Editing a minibinder against MJ0365

The starting design is a 64-residue minibinder that lays its first strand alongside a strand of MJ0365, an uncharacterized protein from Methanocaldococcus jannaschii.

Target sequence: MAKAIIDIETTGLNPMEHRIVAIGVKLGDRDIILMDESEYYLLVNFWDTVEKEGIEKIIGFNIDFDWQFLKLRSLYHRLKIKHFRKYQGRVDLRQILNGSGGQYRKGTKLVDYCRFLGIDVPEDDANGSEIPELWEKFEEEGDEEAKRKICEHLKRDLERTWELYKILVDCGLIEE

Starting binder: MKDEDIRVLSLQMVFEGDKAEFVVVFRFKDDLYVVIIEVPKKNYSEDFEKKFKKAVKKIKERYK

Modelled complex:
């Protein structure tokens, strides 16, 4: 029974208006980065990975955002999905840290918690809001540096999320 | 990685240890090709680009 850190990159915030352009999957010390021109093939490869790796639980910082995209974009493409049910199949680190009634902490980002806890946050990290522009450069101009920046952002967020998850398990905020 | 004769459809990267593995699916002349390229994790993007260009050139040379 495997659990995976999941992070996605999108062209915007609304899955009914925007698409997924990249998906990162962390399984222990192995990172899988999916980047496709076709959202259909991107999602097919993701769901194949879920099945092949036996992923039963997904973990993320605000994982409900990622889940909503994965669910609705997969529905749009008429793809069969695995239903990661809330709590049993999804672990949201932001919800745990902000609390169930923690609306006043809504703006706190993954990097803020990482800095608070001493998890490395390099200064040259791409900002998540820059991803749509970087993707456009990659798609239209073949800009390999833009591809590298997107890939590095995903890899770093996967690692940050995993380190944060381990701390929360070690201190008892998450039971495995 | 831009080449007017090919269209990249899928790119999968797997990072494990000190290596990066790229699986690229692309179309050339209405046919689909799969290229698997392994490079050191350090400078993976530049190393991949060089090897991918060579692989595409080799495929184009066989297409006659």
């Amino acid at each position: 029974m495997a659990k995976a850190i999941i992070d996605i990159e999108t062209t915007g915030l609304n899955p009914m208006e925007h698409r997924i352009v990249a998906i990162g999957v962390k399984l222990g010390d192995r990172d899988i980065i999916l980047m496709d021109e076709s959202e259909y093939y991107l999602l097919v490869n993701f769901w194949d990975t879920v099945e092949k790796e036996g992923i039963e639980k997904i973990i993320g910082f605000n994982i409900d955002f990622d889940w909503q995209f994965l669910k609705l974009r997969s529905l749009y493409h008429r793809l069969k999905i695995k239903h990661f049910r809330k709590y049993q199949g999804r672990v949201d680190l932001r919800q745990i840290l902000n609390g169930s009634g923690g609306q006043y902490r809504k703006g706190t980002k993954l990097v803020d918690y990482c800095r608070f806890l001493g998890i490395d946050v390099p200064e040259d990290d791409a900002n998540g809001s820059e991803i749509p522009e970087l993707w456009e450069k990659f798609e239209e101009e073949g800009d390999e540096e833009a591809k590298r920046k997107i890939c590095e952002h995903l890899k770093r967020d996967l690692e940050r999320t995993w380190e944060l998850y381990k701390i929360l398990v070690d201190c008892g905020l998450i039971e495995e | 990685m831009k080449d007017e004769d090919i269209r990249v459809l899928s790119l999968q990267m797997v990072f494990e240890g000190d290596k990066a593995e790229f699986v690229v699916v692309f179309r050339f002349k209405d046919d689909l090709y799969v290229v698997i390229i392994e490079v050191p994790k350090k400078n993976y993007s530049e190393d991949f680009e060089k090897k991918f260009k060579k692989a595409v050139k080799k495929i184009k040379e066989r297409y006659k």

All structures and outcomes here come from computation, and none from an assay.

Binder L11, M13 and F15 form backbone hydrogen bonds with target M35, I33 and D31, respectively. Their side chains reach a target helix at K147, C151 and K155. Binder Y44 and S45 meet the same helix, and binder R7 forms a salt bridge with target E37. Each design is compared with the parent sequence, the best so far, and every edit is to the binder.

The first design is L11I+Q12K. In the parent, L11 rests against target M35 and K147, and Q12 against target I32 and L34. For this pair, predicted binding is higher, and both edits are kept. I11 retains the backbone pairing but loses leucine's packing, while K12 touches the same residues as glutamine. These contacts do not explain the gain.

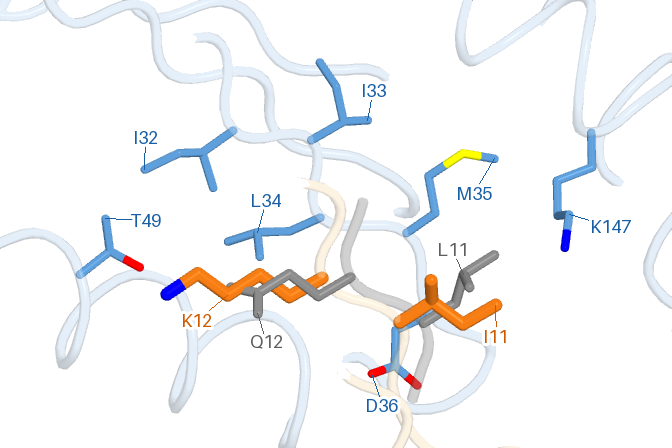
L11I+Q12K near target I32, L34, M35 and K147, with old side chains gray, new ones orange and target residues blue. Only one of the repeated predictions is pictured each time, with dashes for its possible hydrogen bonds; a bond that most other predictions lack is treated as absent in the text.

Next comes F15N+S45D+E49K. F15 lies against target D31, I33, C151 and K155, S45 touches target R148, and E49 forms a salt bridge with target K147. Per the model, these edits probably impair recognition severely, and the parent stays. The binder cannot be placed reliably. Losing the phenyl ring is a plausible cause, since asparagine is small and polar, though the edit is not isolated.

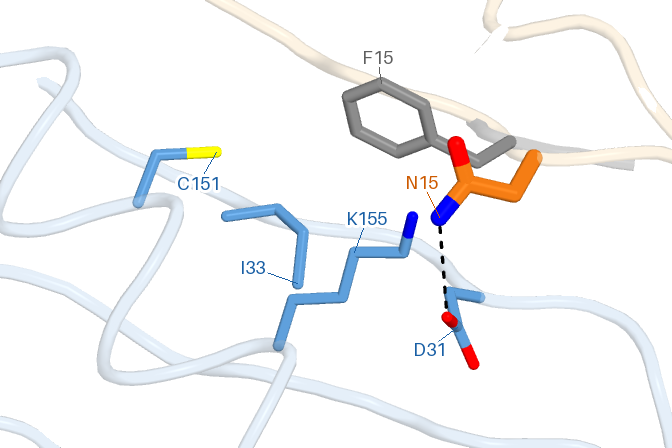
F15N beside target D31, I33, C151 and K155.

In I11M+E16D+F48L, the original I11 pairs with target M35, E16 touches target R30, and F48 grazes target K147. The predicted consequence is preserved binding, and the parent is retained. M11 adds packing against target M35 and K147, D16 still meets R30, and L48 makes no lasting contact. Packing lost at binder K12 and F15 may offset the additions.

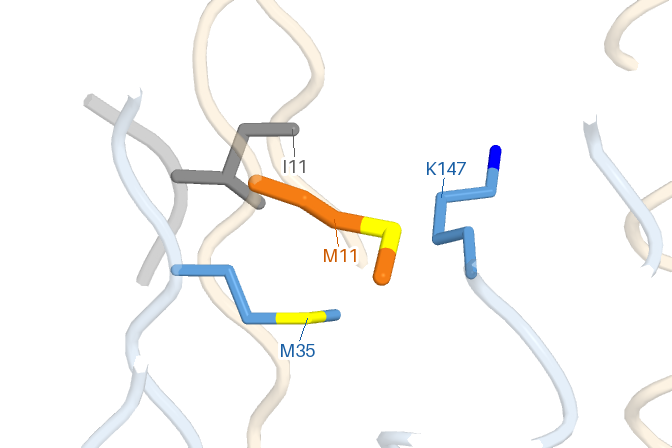
I11M beside target M35 and K147.

M1H+L9E+K12V changes M1, whose backbone bonds to target E144, L9, which brushes target D36, E37, S38 and Y41, and K12, which lies on target I32 and L34. When these edits are introduced, the modelled complex is weaker, so they are dropped. No dependable pose emerges. Glutamate at position 9 might be repelled by the acidic D36 and E37, but the other edits could contribute.

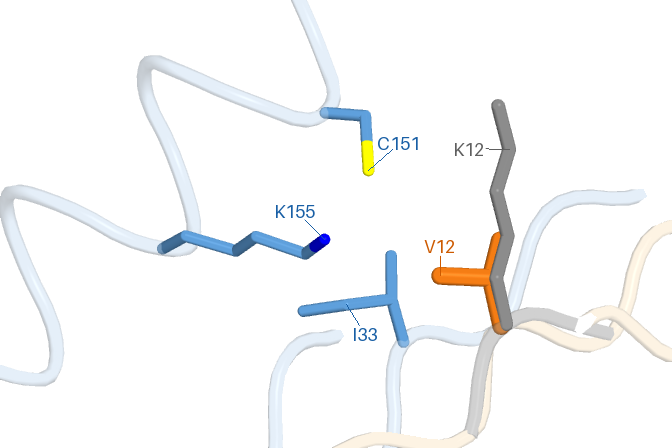
K12V with target I33, C151 and K155, the parent binder laid onto the new pose.

L9W+E16Q replaces the lightly engaged L9 and the glutamate beside target R30. For these edits, predicted binding is steady, and the parent stands. W9 pairs through its backbone with target E37 and leans on target Y41, while Q16 still meets R30. Position 9 apparently has room for a large ring, and position 16 seems not to need a negative charge.

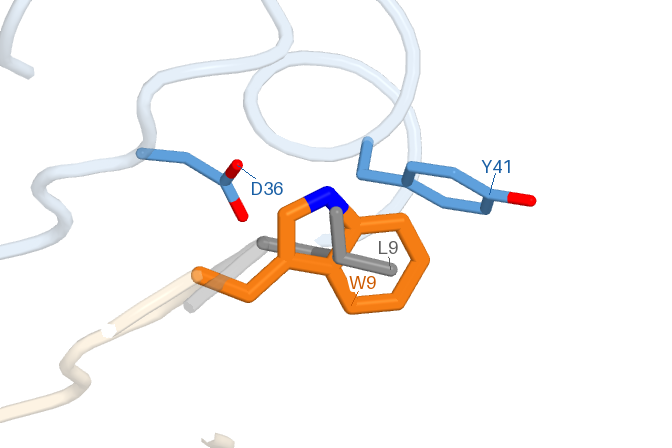
L9W beside target D36 and Y41.

L9W+F15R+L32Y combines the same tryptophan with edits at F15, which sits between the target's strand and helix, and L32, which has no lasting target contact. Per the model, recognition is probably much impaired, and the design is discarded. Its placement is uncertain. Because L9W is tolerated in the preceding design, suspicion falls on F15R, which puts a charge where a phenyl ring meets target I33, C151 and the positive K155.

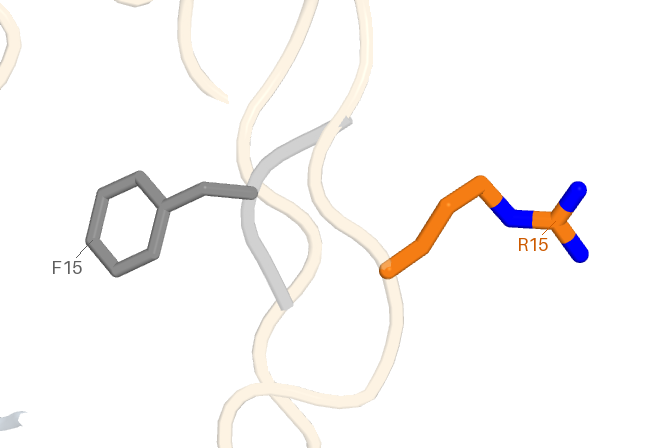
F15R, with the parent binder laid onto the new pose.

K12I+L32E alters the lysine on target I32 and L34, along with the unengaged binder L32. The computed consequence is preserved binding, with no change of parent. I12 touches target L34 and N45, and E32 just reaches target Y41. A hydrocarbon side chain seems able to stand in for lysine's long aliphatic stem.

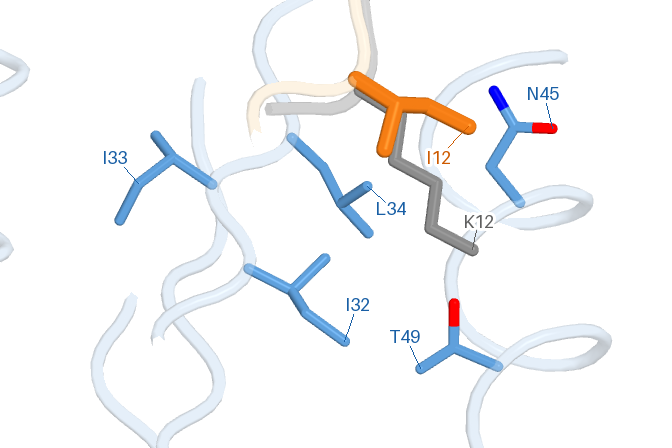
K12I near target I32, L34 and N45.

In S10A+K12Q+E49K, the outgoing S10 hydrogen-bonds to target D36 and N45, K12 covers target I32 and L34, and E49 bridges to target K147. With these edits introduced, the predicted complex is weaker, and none is kept. A10 bonds to D36 only through backbone, Q12 keeps lysine's neighbours, and K49 loses the salt bridge. The missing polar interactions, including those of the serine hydroxyl, may be responsible.

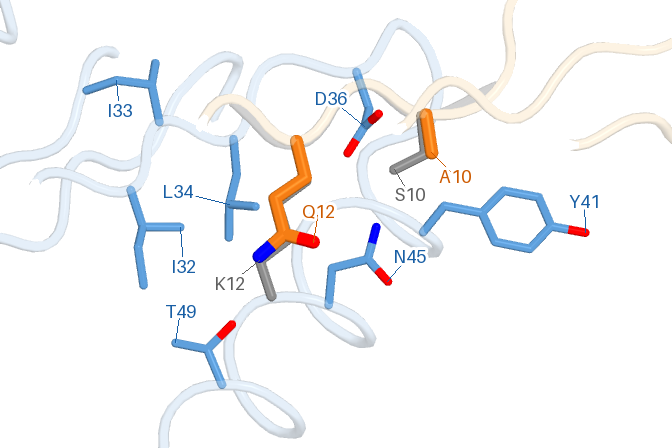
S10A+K12Q near target I32, L34, D36 and N45.

I11M+E49K+K57E revisits I11, paired with target M35, and E49, near target E144 and K147, and also changes K57, which has no stable target contact. For this combination, expected binding is steady, so the parent remains. M11 touches K147, K49 touches E144, and E57 stays unengaged. The salt bridge from position 49 thus looks dispensable, which points to the accompanying edits in the earlier E49K designs.

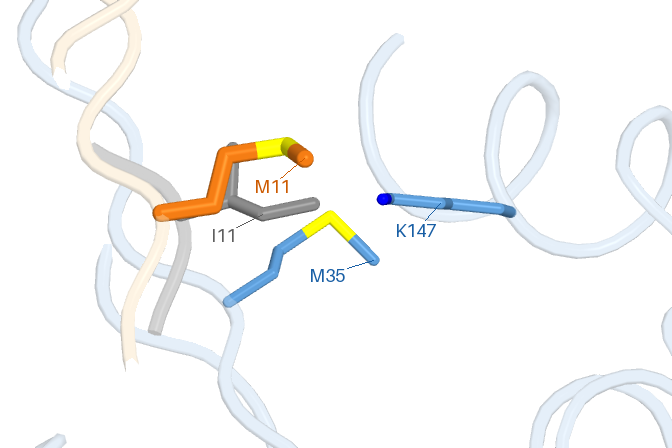
I11M with target M35 and K147.

L9V+M13I+V14Y lies wholly in the pairing strand. L9 skims the target around E37, M13 contacts target I33, M35 and C151, and V14 contacts target R30 and I32. Per the model, these edits probably enhance recognition, and the design becomes the parent sequence. V9 gains backbone pairing with E37, I13 keeps only I33, and Y14 rests on I32. The binder also shifts, with hydrogen bonds forming from K12 to target N45 and from S45 to target E152. The new seating may explain the gain, but no single edit can be credited.

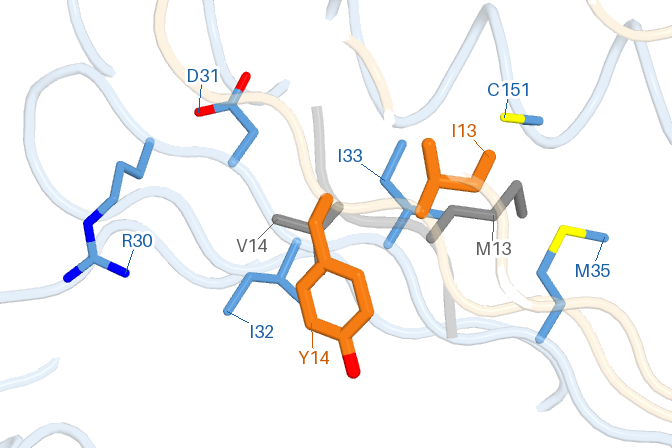
M13I+V14Y near target R30, I32, I33, M35 and C151.

R7K+K12Q+Y44N edits the arginine bridging to target E37, the lysine bonded to target N45, and a tyrosine now only brushing the target helix. The predicted consequence is greatly weakened binding, and the parent is kept. K7 holds the salt bridge, but Q12 loses N45, N44 has no stable contact, and binder S45 releases target R148 and E152. Loosening at both strand and helix is a likely reason.

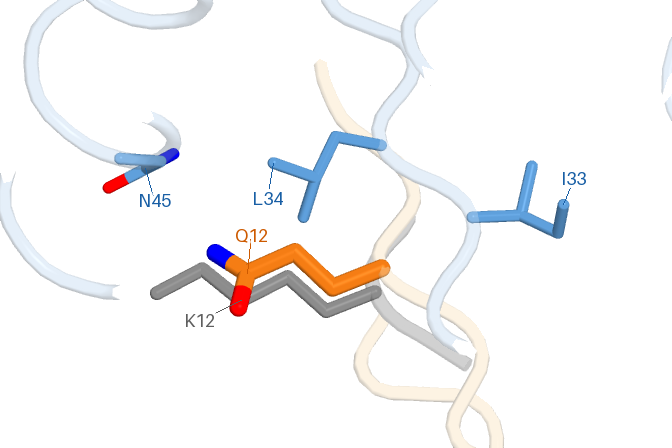
K12Q beside target I33, L34 and N45.

F15Y+K41D adds a hydroxyl to the ring lying on target D31, I33 and K155, and reverses a positive charge near K155. When the pair is introduced, the modelled complex is far weaker, and it is set aside. Y15 keeps the ring's contacts and D41 gains a salt bridge with K155, yet binder S45 again loses target R148 and E152. That loss, or a poorly accommodated hydroxyl, may outweigh the charge pairing.

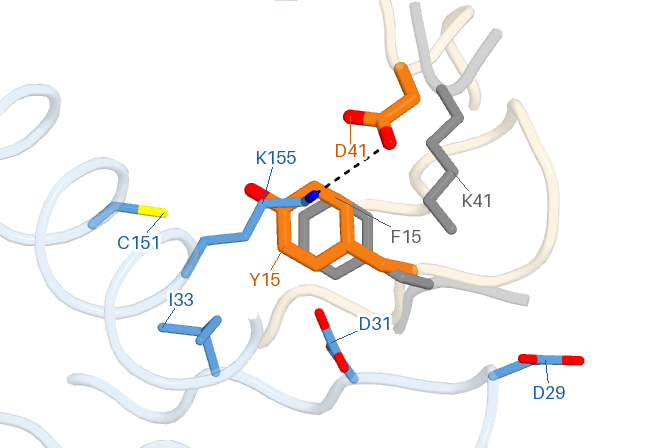
F15Y+K41D near target D31, I33, C151 and K155.

In I6L+I13M+F48Y, neither I6 nor F48 has a lasting target contact in the parent, while I13 sits on target I33. For these edits, predicted binding is much higher, and all are carried forward. M13 regains target C151, and Y48 hydrogen-bonds to target E144 and lies against target R148. L6 stays unengaged, but nearby V8 now meets target E144 and K147. A broader hold on the target helix probably helps, although the contributions cannot be separated.

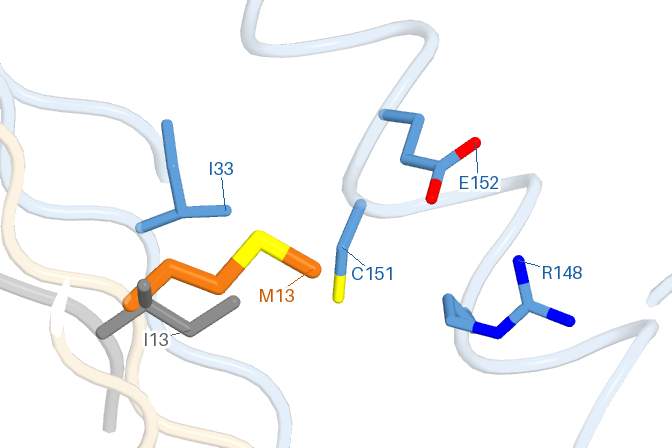
I13M near target I33, R148, C151 and E152.

V9L+S10A changes the valine paired with target E37 and the serine resting on target D36. Per the model, this probably impairs recognition severely, and the parent stays. L9 and A10 keep those contacts, but binder V8 loses target E144 and K147. Valine's preference for strands may help seat this segment, and serine may matter too, since both designs containing S10A fare worse.

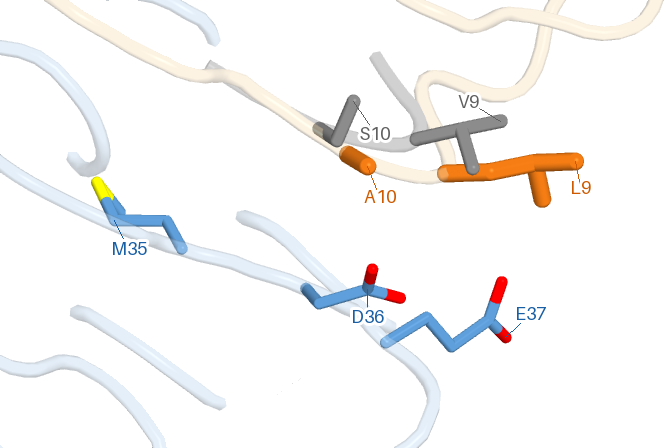
V9L+S10A beside target M35, D36 and E37.

The best design is the start plus I6L+L9V+L11I+Q12K+V14Y+F48Y, with methionine restored at position 13. Its interface is confidently modelled, and its predicted binding is far better than the start's.

Final binder: MKDEDLRVVSIKMYFEGDKAEFVVVFRFKDDLYVVIIEVPKKNYSEDYEKKFKKAVKKIKERYK

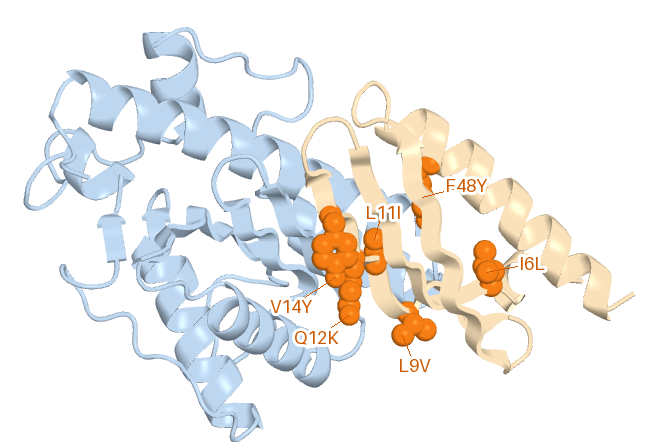
The final complex, with the target pale blue, the binder pale orange and side chains that differ from the start as orange spheres.

The predictions favor a binder strand whose positions 9, 11, 13 and 15 pair with target E37, M35, I33 and D31. These positions suit nonpolar side chains, with valine, isoleucine, methionine and phenylalanine the best combination seen. Between them, the favored design has serine at 10 by target D36, lysine at 12 on target L34 and tyrosine at 14 on target I32. It also holds the target helix from E144 to E152 through binder V8 and the hydroxyl-bearing Y44, S45 and Y48.

Although the evidence comes from combined edits, the predictions argue against polar or charged replacements for F15, including tyrosine, and against glutamate at 9, alanine at 10, glutamine at 12 and asparagine at 44. They favor keeping the target's strand and helix engaged together over adding an isolated contact or salt bridge.